Interviewer: The target is small ribosomal subunit protein bS6 from Chloroflexota, with this sequence: MREYEMTFIITPDLEQEQIDATIEEVQKLVVSQGGQVSKTDVWGRRRLAYPIRKKREGYYVVMQMQLPPEALKELDHSLKLNESILRYLIVRTDK

The starting minibinder is: GELEKLLKEVYKDLKKEYGDEAVKMVKMFRENEDRLLPQIKKVKTKEDLKDIILMFYAVYNKEFRENQ

Predicted structure:
């Protein structure tokens, strides 16, 4: 198990209920890969540094989690397939 | 290496778009490269690497984040 922080950006085209469902889906995905989510911090709507799929803003979520490093490949694959997620970044936080 | 070639290309783009801030973006990426290895392993294009550098800087550099 290693500690990671994941930031993902949800498309602004969704209603709040759908945004909440996407966050829950990501939490369940982490658990399905043998991990756990220790904190979810919703930053809200923010401007993007540059457009993604012609969107100029997105809904930012920061998630602290623990995962086996070998699970990252499948997590990454699943996140890429989620059309509600514009972009994500996974950063190792333990030393 | 291939990553270094991509980084040079990305820096040129960032310098055009963000001026002197590009130096800070690349510096921050280099100082944290080991923490970003899972993402770096998947880099195939200049755009892949640029996305990582910009997103990392946008999330973790407080001053840049507040000015977007």
């Amino acid at each position: 198990m290693r500690e990671y922080e994941m930031t993902f950006i949800i498309t602004p085209d969704l209603e709040q209920e759908q945004i909440d469902a996407t966050i829950e889906e990501v939490q369940k995905l982490v658990v399905s890969q043998g991990g756990q989510v220790s904190k979810t911090d919703v930053w809200g709507r923010r401007r993007l540094a540059y457009p993604i799929r012609k969107k100029r803003e997105g809904y930012y979520v920061v998630m602290q989690m623990q995962l086996p490093p070998e699970a990252l490949k499948e997590l990454d694959h699943s996140l890429k397939l989620n059309e509600s997620i514009l972009r994500y970044l996974i950063v190792r936080t333990d030393k | 290496g291939e990553l270094e070639k991509l980084l040079k290309e990305v820096y040129k783009d960032l310098k055009k778009e963000y001026g002197d801030e590009a130096v800070k973006m690349v510096k921050m990426f280099r100082e944290n490269e080991d923490r970003l290895l899972p993402q770096i392993k998947k880099v195939k294009t200049k755009e892949d690497l640029k996305d990582i550098i910009l997103m990392f800087y946008a999330v973790y550099n407080k001053e840049f984040r507040e000015n977007q």

Designer: All structures and binding effects here are computed, not measured.

Interviewer: Round one gives the binder aspartate in place of Tyr18, tryptophan in place of Phe56 and leucine in place of Arg65. What do the originals touch?

Designer: On the target, Tyr18 hydrogen-bonds to the Ala49 backbone, Phe56 rests on Leu89 and Val91, and Arg65 lies against Trp43. The variant is much less likely to bind, by the model. No reliable pose emerges, so the cause is unclear and the edits are dropped.

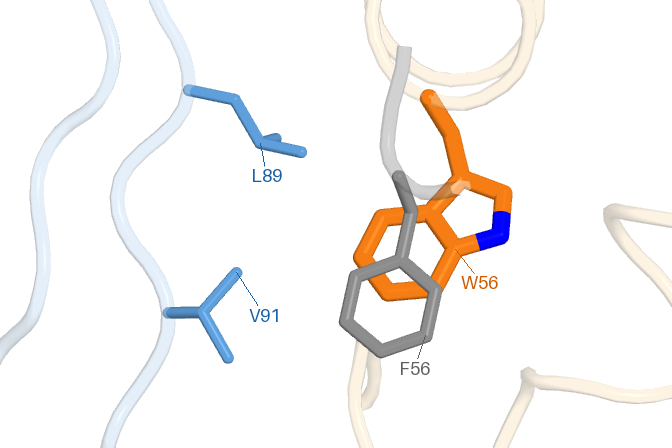
Tryptophan in place of Phe56 near target Leu89 and Val91, with old side chains gray, new ones orange and target residues blue. Each close-up shows one of several predicted models, with close polar atoms joined by dashes; some don't hold up in repeat predictions, and the text doesn't count them.

Interviewer: What about lysine in place of Asp51 and tyrosine in place of Phe56?

Designer: Asp51, in helix 3, forms a salt bridge with target Arg87, while Phe56 covers the nonpolar pair nearby. Predicted binding is weaker. Tyr56 keeps those contacts, but Lys51 brings positive charge to Arg87, and binder Asp34 loses its bridge to target Arg92. Either change might contribute.

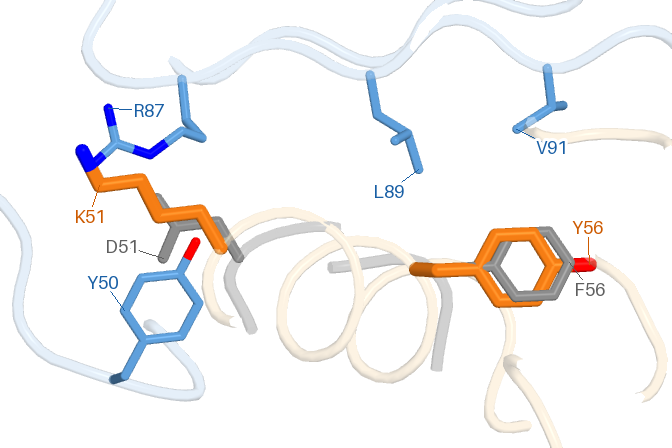
Lysine at 51 and tyrosine at 56, with target Arg87, Leu89 and Val91.

Interviewer: And arginine in place of Lys50, with tyrosine in place of both Ile52 and Phe56?

Designer: Lys50 has no lasting contact, Ile52 grazes target Leu89, and Phe56 sits as before. This version is predicted to bind more weakly. Both tyrosines meet Leu89, but three contacts from helix 2 disappear, suggesting that the added bulk shifts the binder.

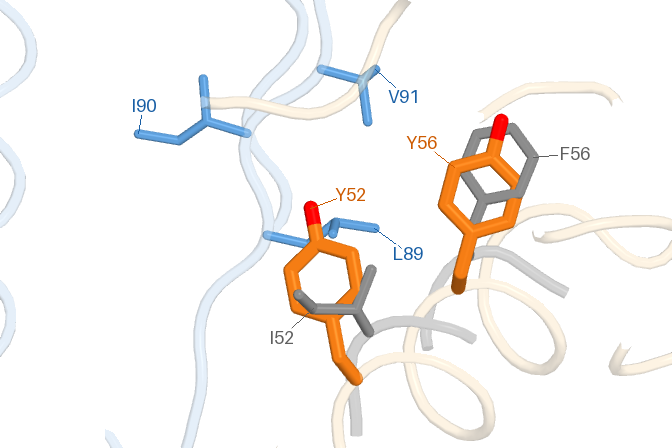
Tyrosines at 52 and 56, with target Leu89, Ile90 and Val91.

Interviewer: Round four puts lysine in place of Arg35 and asparagine in place of Asp51.

Designer: Arg35, in helix 2, lies on target Val91 and Arg92 and hydrogen-bonds to the latter's backbone; Asp51 pairs with Arg87. The prediction hardly moves. Lys35 keeps the bond between backbones and Asn51 hydrogen-bonds to Arg87, which may suffice. The starting design remains the current lead.

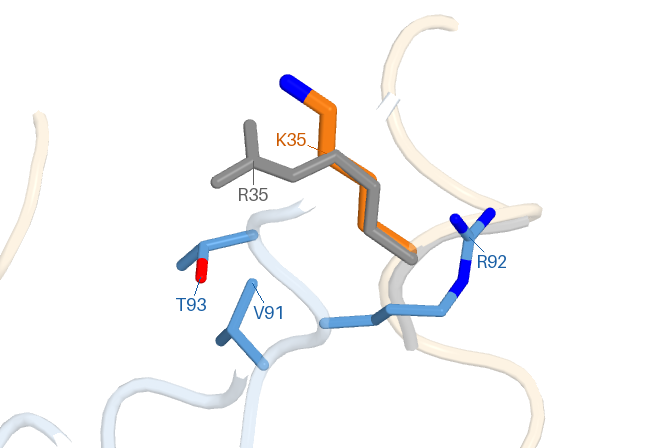
Lysine in place of Arg35, with target Val91 and Arg92.

Interviewer: How about leucine in place of Lys42, methionine in place of Phe56 and arginine in place of Gln68?

Designer: Lys42 makes a salt bridge to target Asp76, Phe56 covers Leu89 and Val91, and Gln68 touches Ala49. By the model, binding is about as likely as before, so nothing is kept. Leu42 meets target Lys73 and Asp76, Met56 retains only Leu89, and Arg68 reaches Trp43 and Arg46. Gains and losses may cancel.

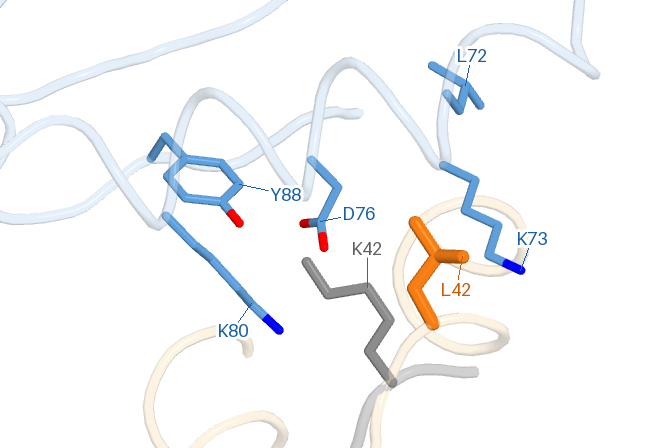
Leucine in place of Lys42, with target Lys73 and Asp76.

Interviewer: Suppose it is arginine in place of Lys42, with tyrosine in place of Phe56?

Designer: Those again hold target Asp76 and the Leu89–Val91 patch. Predicted binding is essentially unchanged, and the current lead stays. Arg42 touches Lys73 and Asp76 without a salt bridge, so that bridge looks dispensable. Tyr56 keeps its partners and seems tolerated.

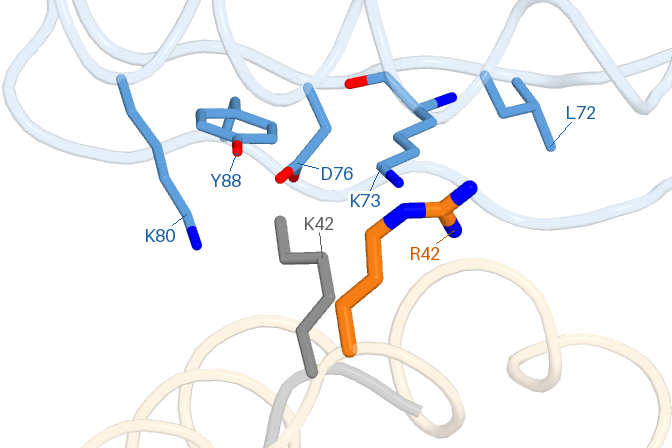
Arginine in place of Lys42, with target Lys73 and Asp76.

Interviewer: Round seven has methionine in place of Gln39, serine in place of Lys42 and lysine in place of Asp51.

Designer: Gln39, in helix 2, lies across target Leu89 and Ile90; the others bridge to Asp76 and Arg87. The model finds this design more likely to bind, and it becomes the current lead. Met39 adds target Tyr88, while both bridges vanish. A flexible, nonpolar side chain plausibly suits that greasy strand, though no edit is isolated. Lys51 evidently can be accommodated beside Arg87.

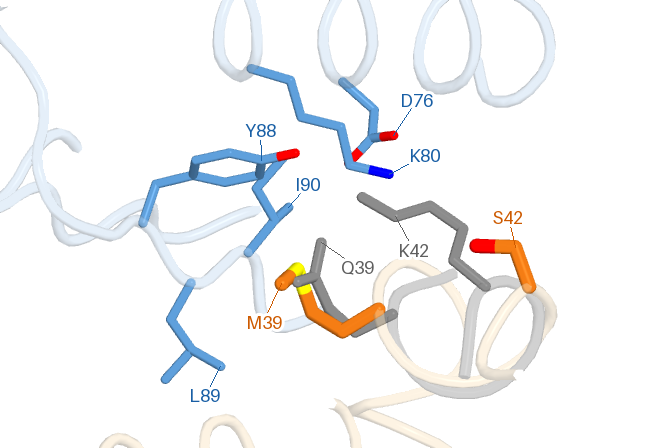
Methionine at 39 and serine at 42, with target Asp76, Tyr88, Leu89 and Ile90.

Interviewer: What happens with glutamine in place of Arg35 and valine in place of Met55?

Designer: Arg35 holds the target's Arg92 backbone. Met55, in helix 3, spans target Thr7, Ile9 and Arg87 through Leu89. Predicted binding falls sharply, with no dependable pose. Valine can neither reach as far nor offer polar bonds, but the edit at 35 could also be responsible.

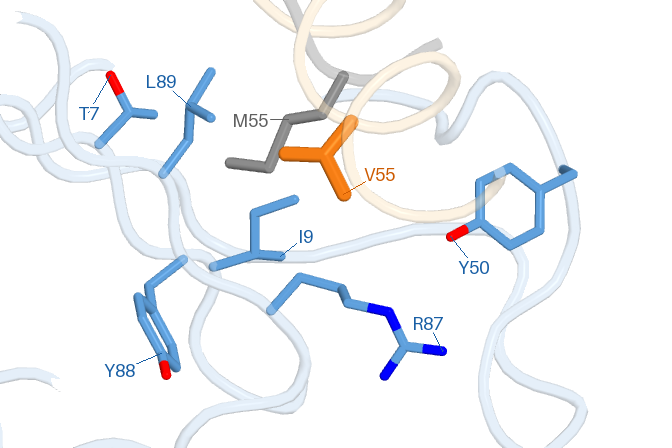
Valine in place of Met55, with target Thr7, Ile9, Arg87 and Leu89.

Interviewer: Next comes phenylalanine in place of Leu7, isoleucine in place of Pro38 and threonine in place of Ile52.

Designer: Leu7 has no regular target partner, Pro38 touches target Tyr4, Leu72 and Ile90, and Ile52 brushes Leu89. The result is predicted to bind more tightly, so all three join the current lead. Ile38 fits against Leu72, Asp76 and Ile90, and binder Ser42 now hydrogen-bonds to Asp76. Phe7 and Thr52 contribute little direct contact, making isoleucine's nonpolar fit the likeliest explanation.

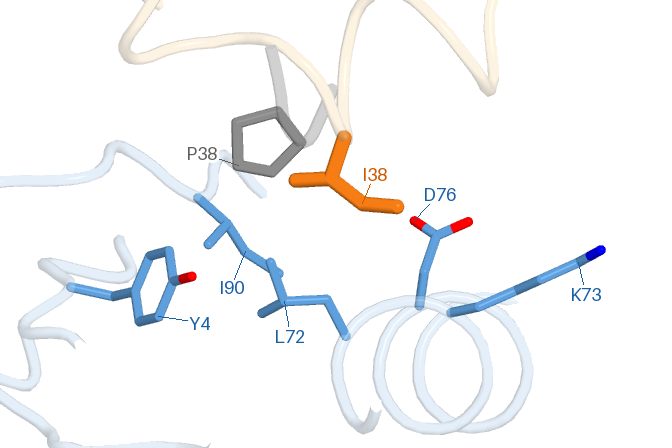
Isoleucine in place of Pro38, with target Leu72, Asp76 and Ile90.

Interviewer: Round ten tries tryptophan in place of Arg35, alanine in place of Ser42 and glutamate in place of Lys51.

Designer: On the target, Arg35 bonds to the Arg92 and Asp94 backbones, Ser42 to Asp76 and Lys80, and Lys51 touches Tyr50 and Arg87. Binding becomes far less likely, by the model, although Glu51 bridges to Arg87. Trp35 meets Val91 and Lys95, Ala42 loses contact, and binder Ile38 leaves Ile90. The lost hydrogen bonds and packing may outweigh the new bridge.

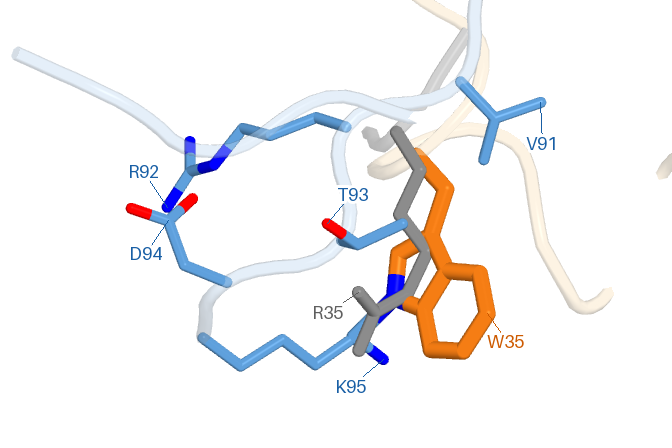
Tryptophan in place of Arg35, with target Val91, Arg92 and Lys95.

Interviewer: And tyrosine in place of Leu36, with methionine in place of both Ile38 and Lys51?

Designer: Leu36 skims the target's strand from Leu89 to Val91, Ile38 sits on Leu72, Asp76 and Ile90, and Lys51 on Tyr50 and Arg87. Much weaker binding is predicted. Tyr36 only grazes Ile90, Met38 loses Asp76, and Met51 loses a backbone bond to Tyr50. These modest changes don't clearly explain so large a drop.

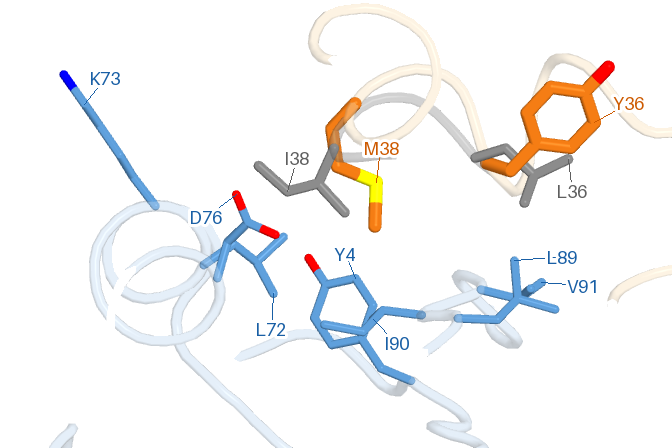
Methionine at 38 and tyrosine at 36, with target Leu72, Asp76 and Ile90.

Interviewer: What about glutamate in place of Asp34, proline in place of Ile38 and isoleucine in place of Thr52?

Designer: Asp34 bridges to target Arg92, Ile38 occupies the Leu72–Ile90 patch, and Thr52 brushes Arg87 and Leu89. This one is less likely to bind, by the model. Glu34 scarcely reaches Arg92, and Pro38 trades Asp76 for Tyr4. That fits a preference for isoleucine at 38, though the broken bridge could also matter.

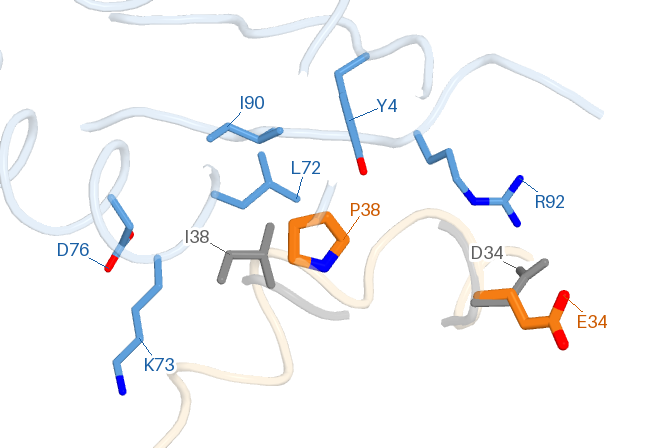
Proline at 38 and glutamate at 34, with target Leu72, Ile90 and Arg92.

Interviewer: Round thirteen brings valine in place of Leu36, arginine in place of Ile38 and proline in place of Lys51.

Designer: Leu36 skims the target's strand, Ile38 covers Leu72 and Ile90, and Lys51 makes a backbone bond to Tyr50. The variant is predicted to bind far more weakly. Arg38 bridges to target Asp76 but nears positive Lys80 and abandons the nonpolar patch, while binder Met39 loses Tyr88 and Leu89. Proline may also distort helix 3.

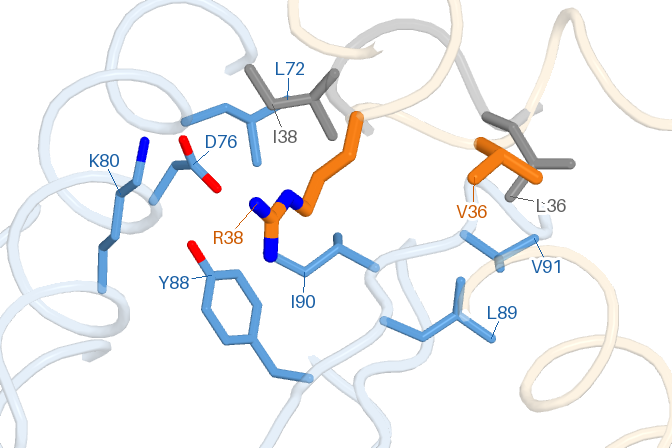
Arginine at 38 and valine at 36, with target Asp76, Lys80 and Ile90.

Interviewer: How does it go with tryptophan in place of Tyr18 and aspartate in place of Met55?

Designer: Tyr18, in helix 1, bonds to the target's Ala49 backbone, and Met55 spreads over Thr7, Ile9 and Arg87 through Leu89. Predicted binding tightens, making this the current lead. Asp55 forms a salt bridge with target Arg87 and a hydrogen bond with Tyr50, while binder Lys51 withdraws from Arg87. Trp18 only brushes Ala49, so the well-matched acid probably drives the gain, though the edits come together.

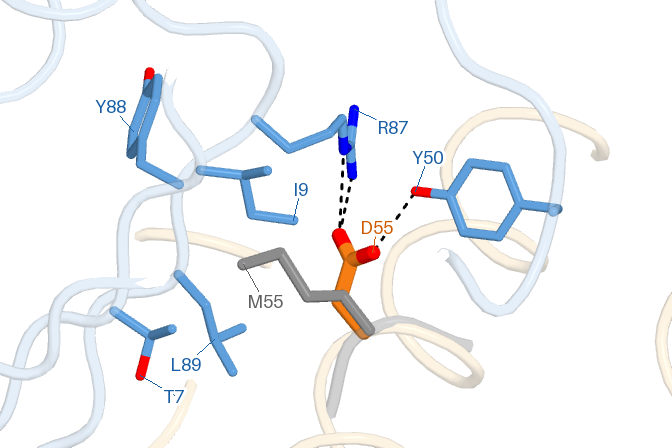
Aspartate in place of Met55, with target Tyr50, Arg87 and Leu89.

Interviewer: Then alanine in place of Arg35, isoleucine in place of Lys51 and asparagine in place of Gln68?

Designer: Arg35 holds target Arg92, Lys51 leans on Tyr50, and Gln68 grazes Arg47 and Ala49. By the model, the variant is less likely to bind. Ala35 keeps the backbone bond, Ile51 adds Arg87, and Asn68 loses only a faint touch, so the contacts leave this decline unexplained.

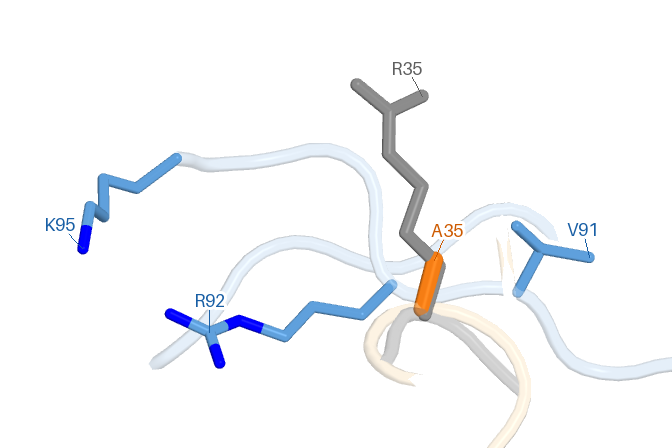
Alanine in place of Arg35, with target Val91 and Arg92.

Interviewer: Round sixteen uses valine in place of Arg35, tryptophan in place of Ile38 and threonine in place of Tyr60.

Designer: The first two hold target Arg92 and the Leu72–Ile90 patch. Tyr60, in helix 3, hydrogen-bonds to target Glu5 and lies on Val91. The predicted loss of binding is large, and no trustworthy pose remains. Tryptophan may be too bulky and threonine too short, but the three effects can't be separated.

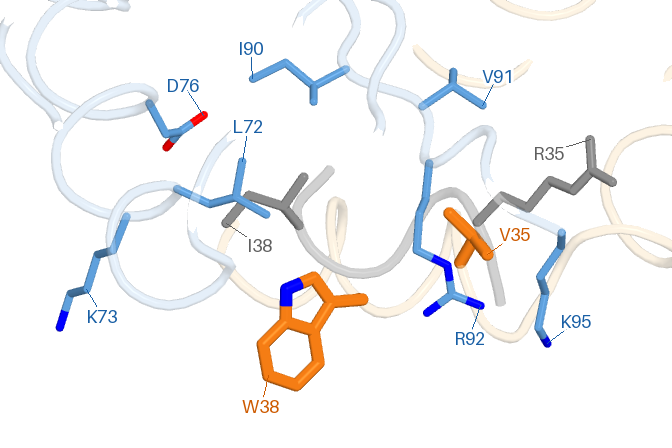
Valine at 35 and tryptophan at 38, laid onto the earlier design's pose, with target Leu72, Ile90 and Arg92.

Interviewer: And isoleucine in place of Met25, glutamate in place of Met39 and asparagine in place of Lys51?

Designer: Met25 has no stable target contact, Met39 covers target Tyr88 through Ile90, and Lys51 touches Tyr50. The model rates binding much less likely. Asn51 keeps Tyr50. Glu39 bonds to the Ile90 backbone but stops packing against Tyr88 and Ile90, and binder Ile38 also leaves Ile90. A charge on this nonpolar surface is the likely cost.

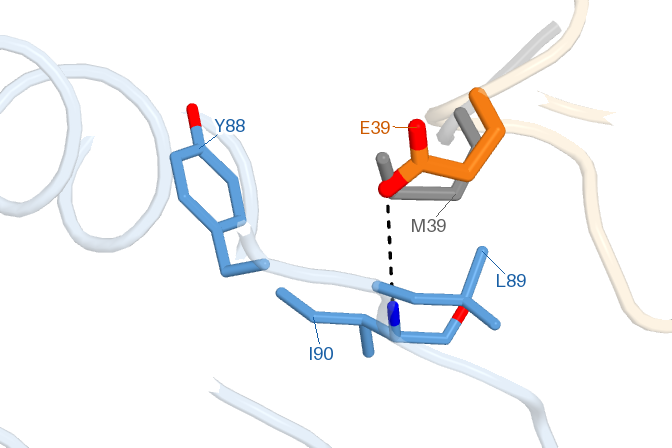
Glutamate in place of Met39, with target Tyr88, Leu89 and Ile90.

Interviewer: Which design comes out best overall?

Designer: The one from round fourteen, predicted to bind much more tightly than the start. It carries Phe7, Trp18, Ile38, Met39, Ser42, Lys51, Thr52 and Asp55: GELEKLFKEVYKDLKKEWGDEAVKMVKMFRENEDRLLIMIKSVKTKEDLKKTILDFYAVYNKEFRENQ

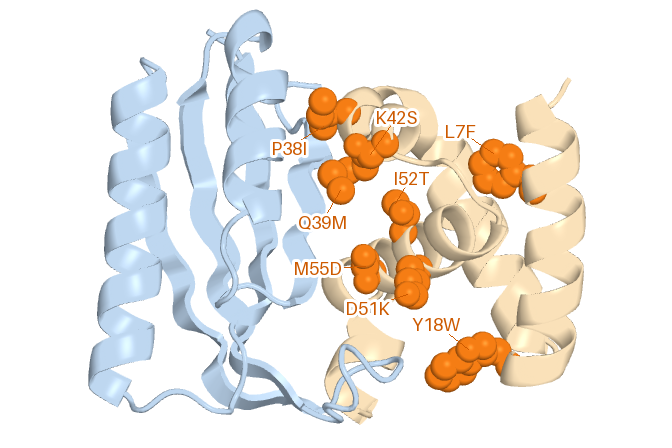
The final complex, with the target pale blue, the binder pale orange and side chains that differ from the start as orange spheres.

Interviewer: So what does this target want from a binder?

Designer: The predictions favor nonpolar cover for the target's strand from Tyr88 to Val91 and its neighboring Leu72, supplied by binder Ile38, Met39 and Phe56. Polar partners line the edges: Asp55 for target Arg87 and Tyr50, Tyr60 for Glu5, and the Arg35 backbone for Arg92. Binder Leu54 rests on target Tyr50, Phe64 on Ala49, and Val59 and Arg65 on Trp43.

The predictions disfavor designs with charge at 38 or 39, tryptophan at 35, 38 or 56, valine at 55 or proline at 51, although each comes bundled with other edits. Arginine is the safest choice at 35, with lysine tolerated. Salt bridges from 42 and 51 appear optional, and a new bridge seems a poor trade for the nonpolar packing around target Ile90.